A single tryptophan, with its broad aromatic ring, stands out among the alanines and charged side chains of this site on a disulfide oxidoreductase from Paraliobacillus. The binder is a helical miniprotein of 77 residues. All structures and effects on binding described here are inferred by computation, not observed.

Target sequence: MVNLTVYGAGEICPSCVNAPSSKETYEWLQAAVSRKFPNYNQIQFMYVDIFQQANNKQNQQWINKIKEEELFYPVIVVDNEFISEGNPRIKTIYQVLEQKIDADA

Starting binder: NIDIAEFDDDMYEIAERVIFFAKKSGEFDEESIYKKFLYFLEAYGDDIDEELRDKFFNYLLEKLEKEEEEEELRKKQ

Here is the predicted structure of the unmutated complex.
């Protein structure tokens, strides 16, 4: 079981057509990972809105870092390990996921 | 006349991101696509040759047309 969580804001920027929202980045990531690993069904995807109440201490810690401007959303975390902030590179995420999938095999 | 043999993995990633987000925003005009392309390209710096960048943008436009046609057909399944 591999947990992939994206922390972001769900707000829509009506004039920011050049940059994706955090939710759009999450949706893209979910689709890209599913295409890359079509036979591995144990990746749990979660999107966490930083303005909603956190459901556990780990989520609250990442939310606090974003609200304190230590990290810039969207923040991508795999099994509580920081992977990316802002504009992610999918290669970095694939490399982490491959290591986790190989360890689970 | 687009030759994709010289594109690296980062360029393919940029194309896929632009295509996905264009579909989400609903904006497919060439100017909007170019602005998105520049946004994602900025994360990779100025490592990409200008001539290759132009060829890649043309590839992106062609891929967008093909992806939209294929998605419409597959969504009805």
């Amino acid at each position: 079981m591999v947990n992939l969580t994206v922390y972001g804001a769900g707000e829509i920027c009506p004039s920011c057509v050049n940059a994706p929202s955090s939710k759009e980045t999450y949706e893209w990531l979910q689709a890209a990972v599913s295409r890359k690993f079509p036979n591995y069904n144990q990746i749990q995807f979660m999107y966490v809105d930083i303005f909603q109440q956190a459901n556990n201490k780990q989520n609250q810690q990442w939310i606090n870092k974003i609200k304190e401007e230590e990290l810039f959303y969207p923040v991508i975390v795999v099994d509580n390990e920081f992977i990316s902030e802002g504009n992610p590179r999918i290669k970095t995420i694939y490399q982490v996921l491959e290591q986790k999938i190989d360890a689970d095999a | 006349n687009i030759d994709i043999a010289e594109f690296d993995d980062d360029m393919y990633e940029i194309a896929e991101r632009v295509i996905f987000f264009a579909k989400k925003s609903g904006e497919f005009d060439e100017e909007s696509i170019y602005k998105k392309f520049l946004y994602f390209l900025e994360a990779y710096g100025d490592d990409i040759d200008e001539e290759l960048r132009d060829k890649f943008f043309n590839y992106l436009l062609e891929k967008l047309e093909k992806e939209e046609e294929e998605e419409e057909l597959r969504k009805k399944q």

That tryptophan, Trp28, shares a target helix with Glu24, Glu27, Ala31, Ala32 and Arg35, near the segments Asn18 to Pro20 and Asn87 to Lys91. Below, residues belong to the binder unless marked as the target's. Each design is built on, and compared with, the best so far, called the template.

The first design combines Glu27Gln, in a loop with no steady target contact, and Lys36Arg, in helix 2, where the lysine grazes target Asn18. Predicted affinity is essentially unchanged. Gln27 stays clear and Arg36 still only grazes, as suits peripheral positions, though Glu16 loses its salt bridge to target Arg35.

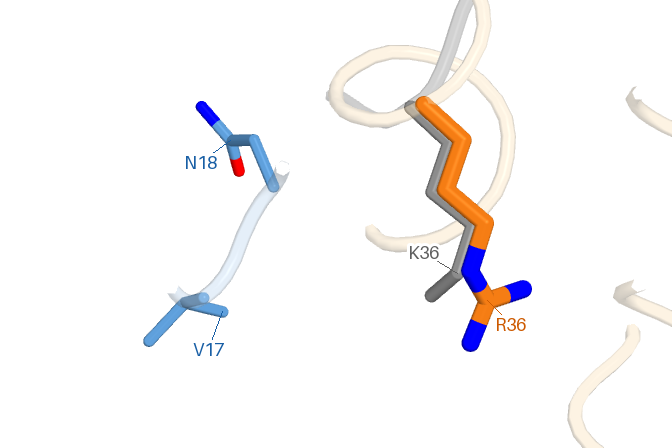
Lys36Arg near target Val17 and Asn18, with the old side chain gray, the new one orange and target residues blue. Here and below, any dashes link polar atoms that lie close in one sampled model; only those that persist from model to model count as bonds in the text.

Phe21Tyr and Lys24Glu alter helix 1. Phe21 rests against target Pro20, Glu24 and Trp28, while Lys24 touches target Glu24 and pairs with target Glu27. Predicted affinity holds level. Tyrosine preserves the ring's contacts, and Glu13 gains one with target Trp28. The new glutamate faces a like charge in target Glu27, so the lysine's salt bridge seems dispensable in this pose.

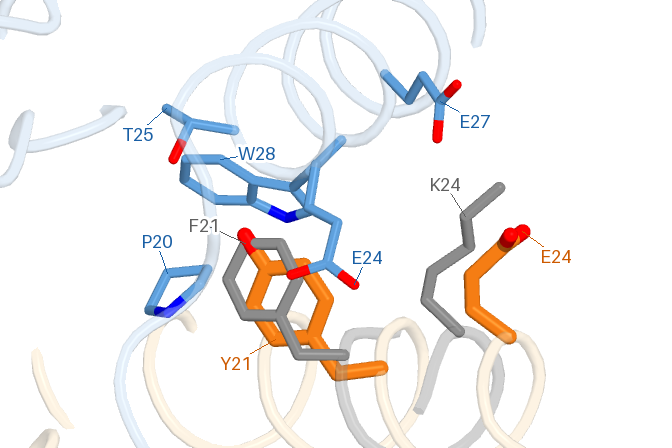
Phe21Tyr and Lys24Glu with target Pro20, Glu24, Thr25, Glu27 and Trp28.

Earlier in helix 1, Glu13Gly and Glu16Leu replace residues that respectively touch target Ile90 and form a salt bridge with target Arg35. Predicted affinity is lower, and no reliable pose emerges. Lost contacts or glycine's tendency to loosen helices could be responsible.

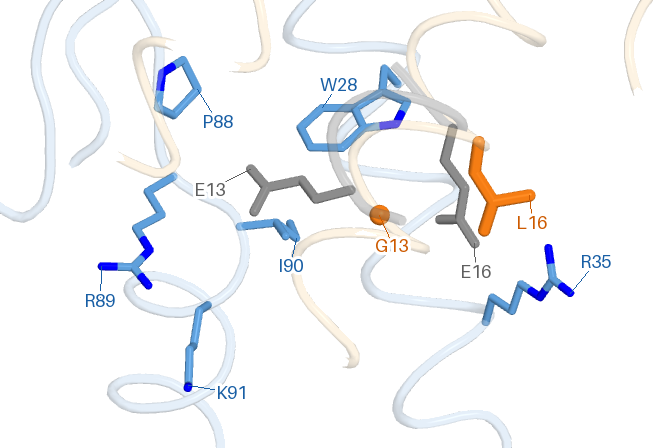
Glu13Gly and Glu16Leu with target Trp28, Arg35 and Pro88 to Lys91.

Arg17Phe changes a helix 1 residue that lies against target Trp28 and hydrogen-bonds to target Asn87 and the Pro88 backbone. Predicted affinity is much higher, and this becomes the template. The binder shifts, setting Phe17 against target Trp28, Ala31 and Ala32, a nonpolar patch that probably suits a ring better than a charge. Tyr39 now touches and hydrogen-bonds to target Trp28, and Lys24 gains a salt bridge to target Glu24, while Phe20 leaves target Trp28 and Phe40 leaves target Pro20.

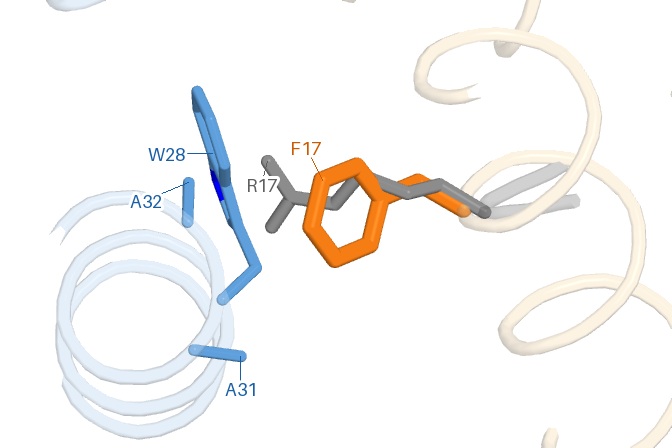
Arg17Phe with target Trp28, Ala31 and Ala32, the old binder laid onto the new pose.

Next come Lys24Thr and Ala43Leu. Lys24 pairs with target Glu24 and Glu27, while Ala43, in helix 2, sits against target Trp28 and makes a backbone-to-backbone hydrogen bond with target Ile90. Predicted affinity is far lower, with no dependable pose. Leucine may be too bulky where the backbones meet, though the lost salt bridges could also matter.

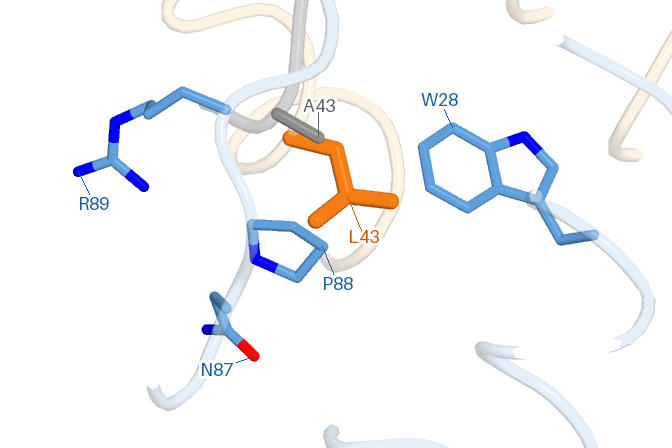
Ala43Leu with target Trp28, Asn87, Pro88 and Arg89.

Phe17Leu trims the ring lying on target Trp28, Ala31 and Ala32, and Tyr44Phe removes the hydroxyl from a helix 2 residue touching target Ile90. The pair gives lower predicted affinity. Phe44 keeps its contact, but Leu17 reaches only the tryptophan, making poorer coverage of the alanines the likelier cause.

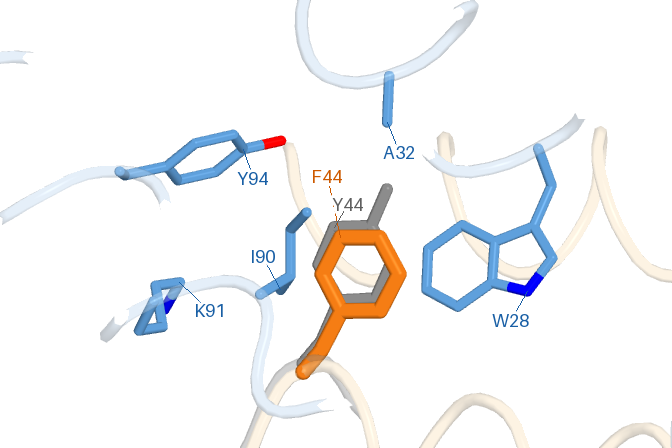
Tyr44Phe with target Trp28, Ala32, Ile90, Lys91 and Tyr94.

In another design, Phe21Leu replaces a ring touching target Glu24 and Trp28, and Ala43Glu replaces the alanine beside target Trp28 and Ile90. Predicted affinity is lower here. Leu21 meets target Pro20 and Glu24 but misses the tryptophan, and Glu43 merely brushes target Asn87, without the backbone bond. The binder shifts and Phe17 leaves the target alanines, which new contacts from Asp10 and Glu13 apparently cannot offset.

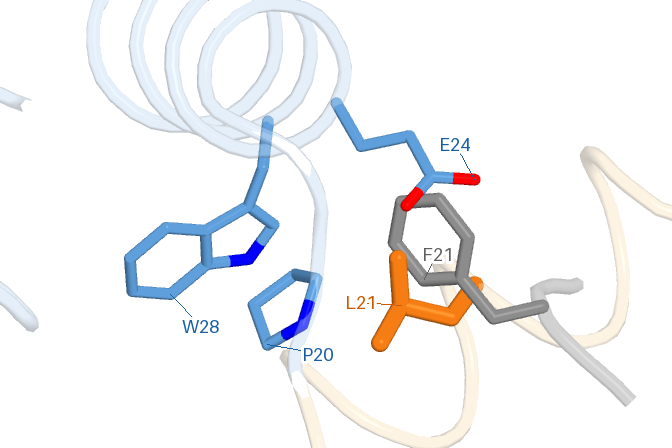
Phe21Leu with target Pro20, Glu24 and Trp28.

Phe21Leu is also paired with Tyr39Trp. In helix 2, Tyr39 lies among target Ala19, Pro20, Trp28, Asn87 and Pro88, hydrogen-bonding to the tryptophan. The result is much lower predicted affinity. Trp39 loses target Trp28 and Pro88, and Leu21 again misses the tryptophan. The pose moves, taking Phe40 off it too and Phe17 off the alanines. Either substitution may disrupt this aromatic cluster.

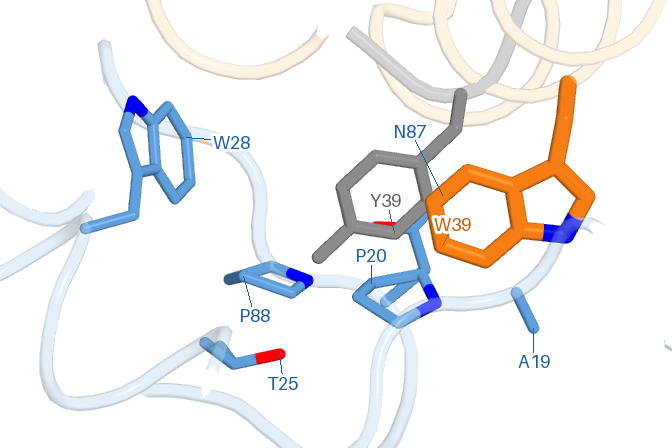
Tyr39Trp with target Ala19, Pro20, Thr25, Trp28, Asn87 and Pro88.

Asp10Gln neutralizes a helix 1 residue that forms a salt bridge with target Lys91. On its own, it gives lower predicted affinity. Gln10 hardly reaches the lysine, and Lys24 loses its bridge to target Glu24. A negative charge appears useful at position 10.

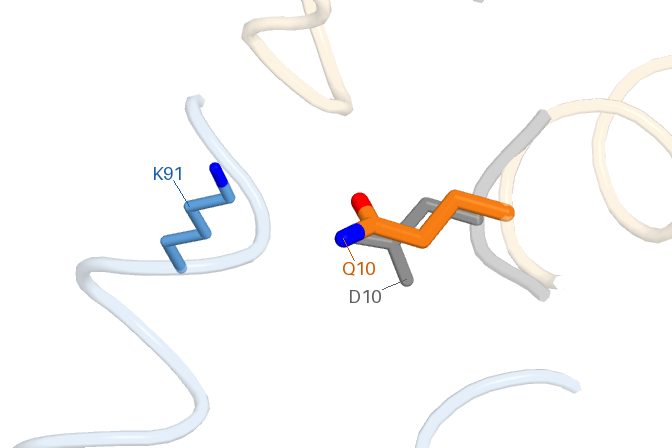
Asp10Gln with target Lys91.

Phe21Tyr and Tyr44Phe together add a hydroxyl to the ring on target Glu24 and Trp28 and remove one from the ring on target Ile90. Predicted affinity stays about the same. Tyr21 adds a hydrogen bond to the target Glu24 backbone, Phe44 adds contact with target Trp28 and a backbone hydrogen bond to target Lys91, and Phe40 reaches target Pro20. Either ring seems acceptable at both positions, which points further toward Leu17 as the cause of the earlier loss.

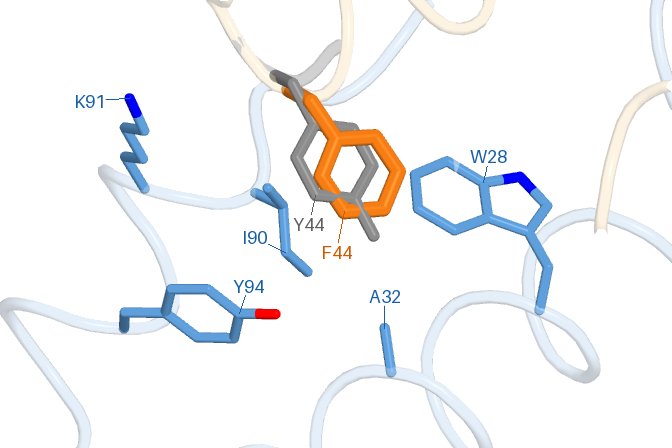
Tyr44Phe with target Trp28, Ala32, Ile90, Lys91 and Tyr94.

Glu42Ala shortens a helix 2 residue that skims target Asn87 and Arg89. There is no real change in predicted affinity. Ala42 still skims the arginine, and the glutamate probably contributes little.

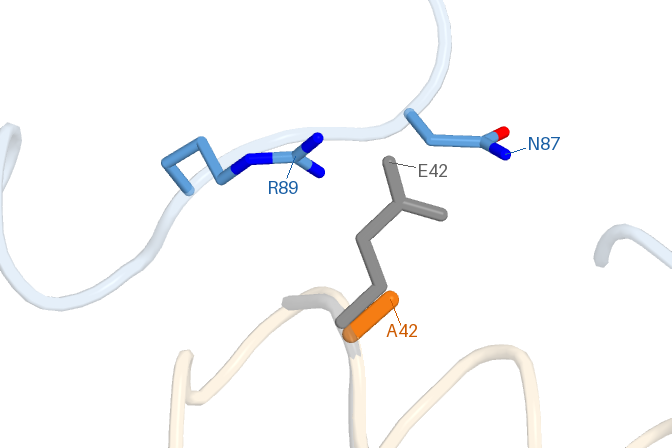
Glu42Ala with target Asn87 and Arg89.

Glu13Met replaces a residue now paired with target Arg35, while Ala43Gln enlarges the one against target Trp28 and Ile90. Predicted affinity is much lower, and the binder finds no convincing placement. Both charge loss and crowding are plausible causes.

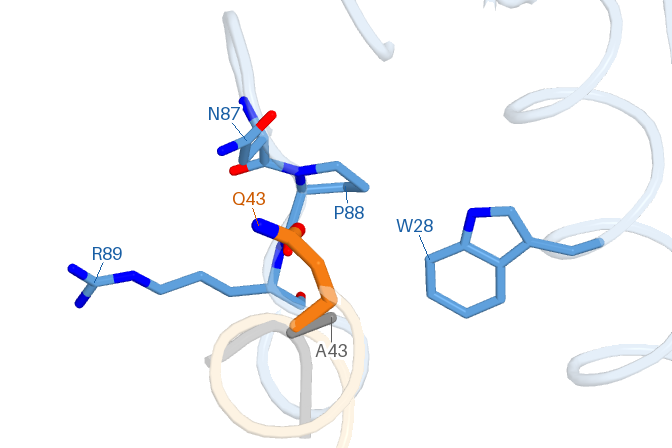
Ala43Gln with target Trp28 and Asn87 to Arg89, the variant laid onto the template's pose.

Phe40Trp and Ala43Met enlarge helix 2 residues that both touch target Trp28. This design has far lower predicted affinity and no trustworthy pose. Every larger residue tried at position 43 accompanies a loss, suggesting a tight space, although none is tested alone.

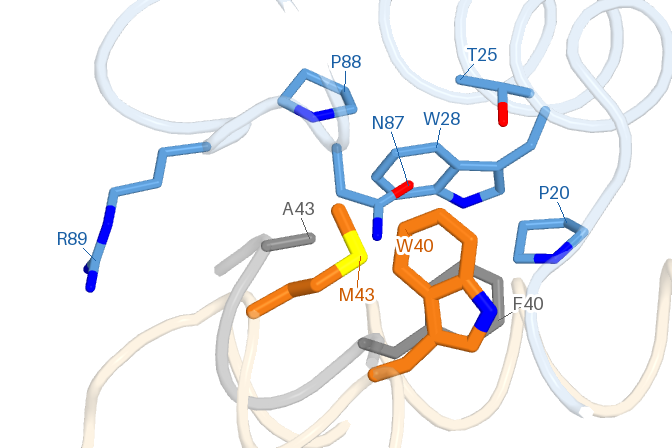
Phe40Trp and Ala43Met with target Pro20, Thr25, Trp28 and Asn87 to Arg89.

Asp8Ser, in a loop, and Lys76Leu, in helix 3, change residues with no lasting target contact. Predicted affinity is higher, so both enter the template. Neither new residue engages the target, and the contacts do not explain the gain.

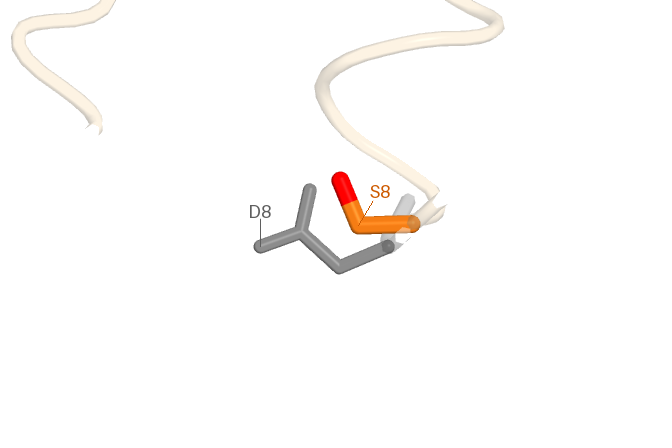
Asp8Ser, with no target residue close enough to draw.

Lys35Gly removes a helix 2 side chain resting on target Asn18, and Glu68Leu changes a helix 3 residue with no steady target contact. With higher predicted affinity, this design becomes the template. Gly35 only just meets the asparagine and Leu68 stays clear, leaving the cause, and each substitution's share, uncertain.

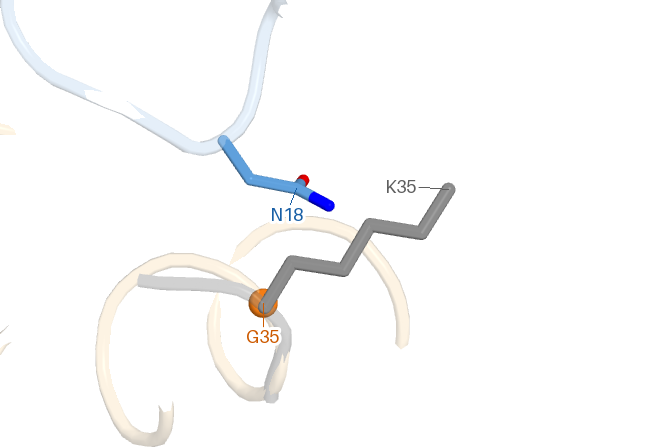
Lys35Gly with target Asn18.

Glu13Gln removes the charge from a residue that lies along target Arg35 and forms a salt bridge with it. Predicted affinity is far lower. The binder shifts, and Gln13 touches target Trp28, Arg89 and Ile90, hydrogen-bonding to the target backbone at Pro88 and Ile90. Asp10 trades target Lys91 for Arg89, and Phe17 leaves the target alanines. Since glutamine is nearly glutamate's size, the charge likely holds helix 1 in register.

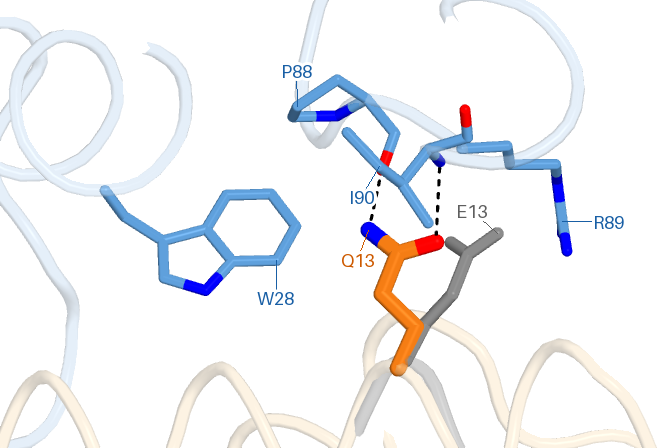
Glu13Gln with target Trp28 and Pro88 to Ile90, the old binder laid onto the new pose.

Combining Glu13Gln with Glu16Asp alters both glutamates paired with target Arg35. Again, predicted affinity is much lower than the template's. Asp16 keeps a salt bridge and hydrogen-bonds to target Trp28, but Gln13 relocates as before, and Phe17 slides from the alanines to target Pro20 and Thr25. An aspartate at 16 apparently cannot compensate for the charge lost at 13.

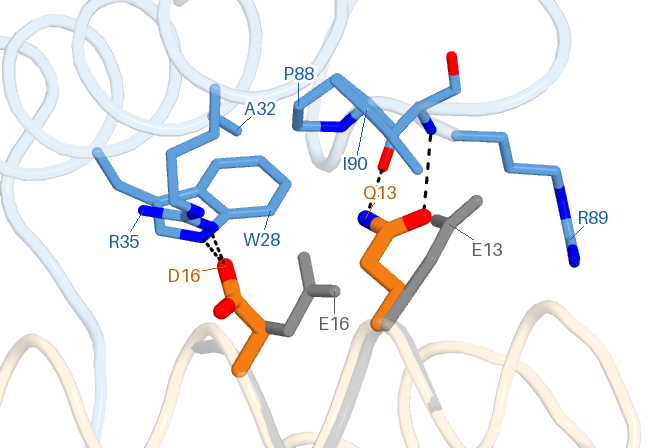
Glu13Gln and Glu16Asp with target Trp28, Ala32, Arg35 and Pro88 to Ile90, the old binder laid onto the new pose.

Lys23Arg changes a helix 1 residue with no steady target contact. Predicted affinity remains comparable. Arg23 keeps the charge and also stays clear, though Tyr44 gains contact with target Trp28.

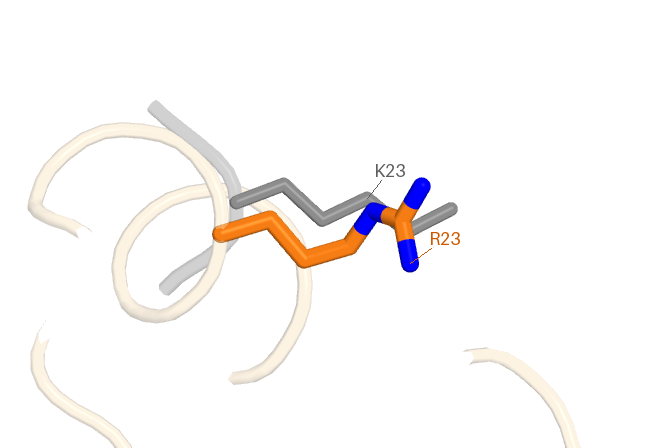
Lys23Arg, with no target residue close enough to draw.

The best design carries Asp8Ser, Arg17Phe, Lys35Gly, Glu68Leu and Lys76Leu. Its interface is confidently modelled, and its predicted affinity is much higher than at the start.

Final binder: NIDIAEFSDDMYEIAEFVIFFAKKSGEFDEESIYGKFLYFLEAYGDDIDEELRDKFFNYLLEKLEKELEEEELRKLQ

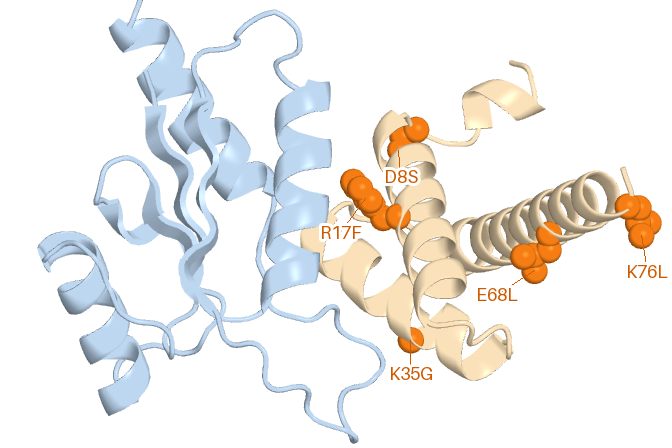
The final complex, with the target pale blue, the binder pale orange and side chains that differ from the start as orange spheres.

The predictions favor a binder that surrounds target Trp28 with rings. The clearest case is phenylalanine at 17, which also covers target Ala31 and Ala32. Supporting it are phenylalanine or tyrosine at 21, Tyr39 with its hydrogen bond, Phe40, and either ring at 44 beside target Ile90. Position 43 appears to need a small residue, letting the backbones hydrogen-bond.

Around this core, the predictions favor acids facing the target's basic residues, especially Glu13 opposite target Arg35 and Asp10 opposite target Lys91. Salt bridges from Glu16, Lys24, Glu42 and Asp46 also appear in the final model, but their individual value is not established. Avoid neutralizing 10 or 13 and, more tentatively because these substitutions come only in pairs, avoid leucine at 17 or 21, tryptophan at 39 or 40, and bulk at 43. New contacts elsewhere do not rescue predicted affinity in any design that pulls Phe17 off the target's alanines.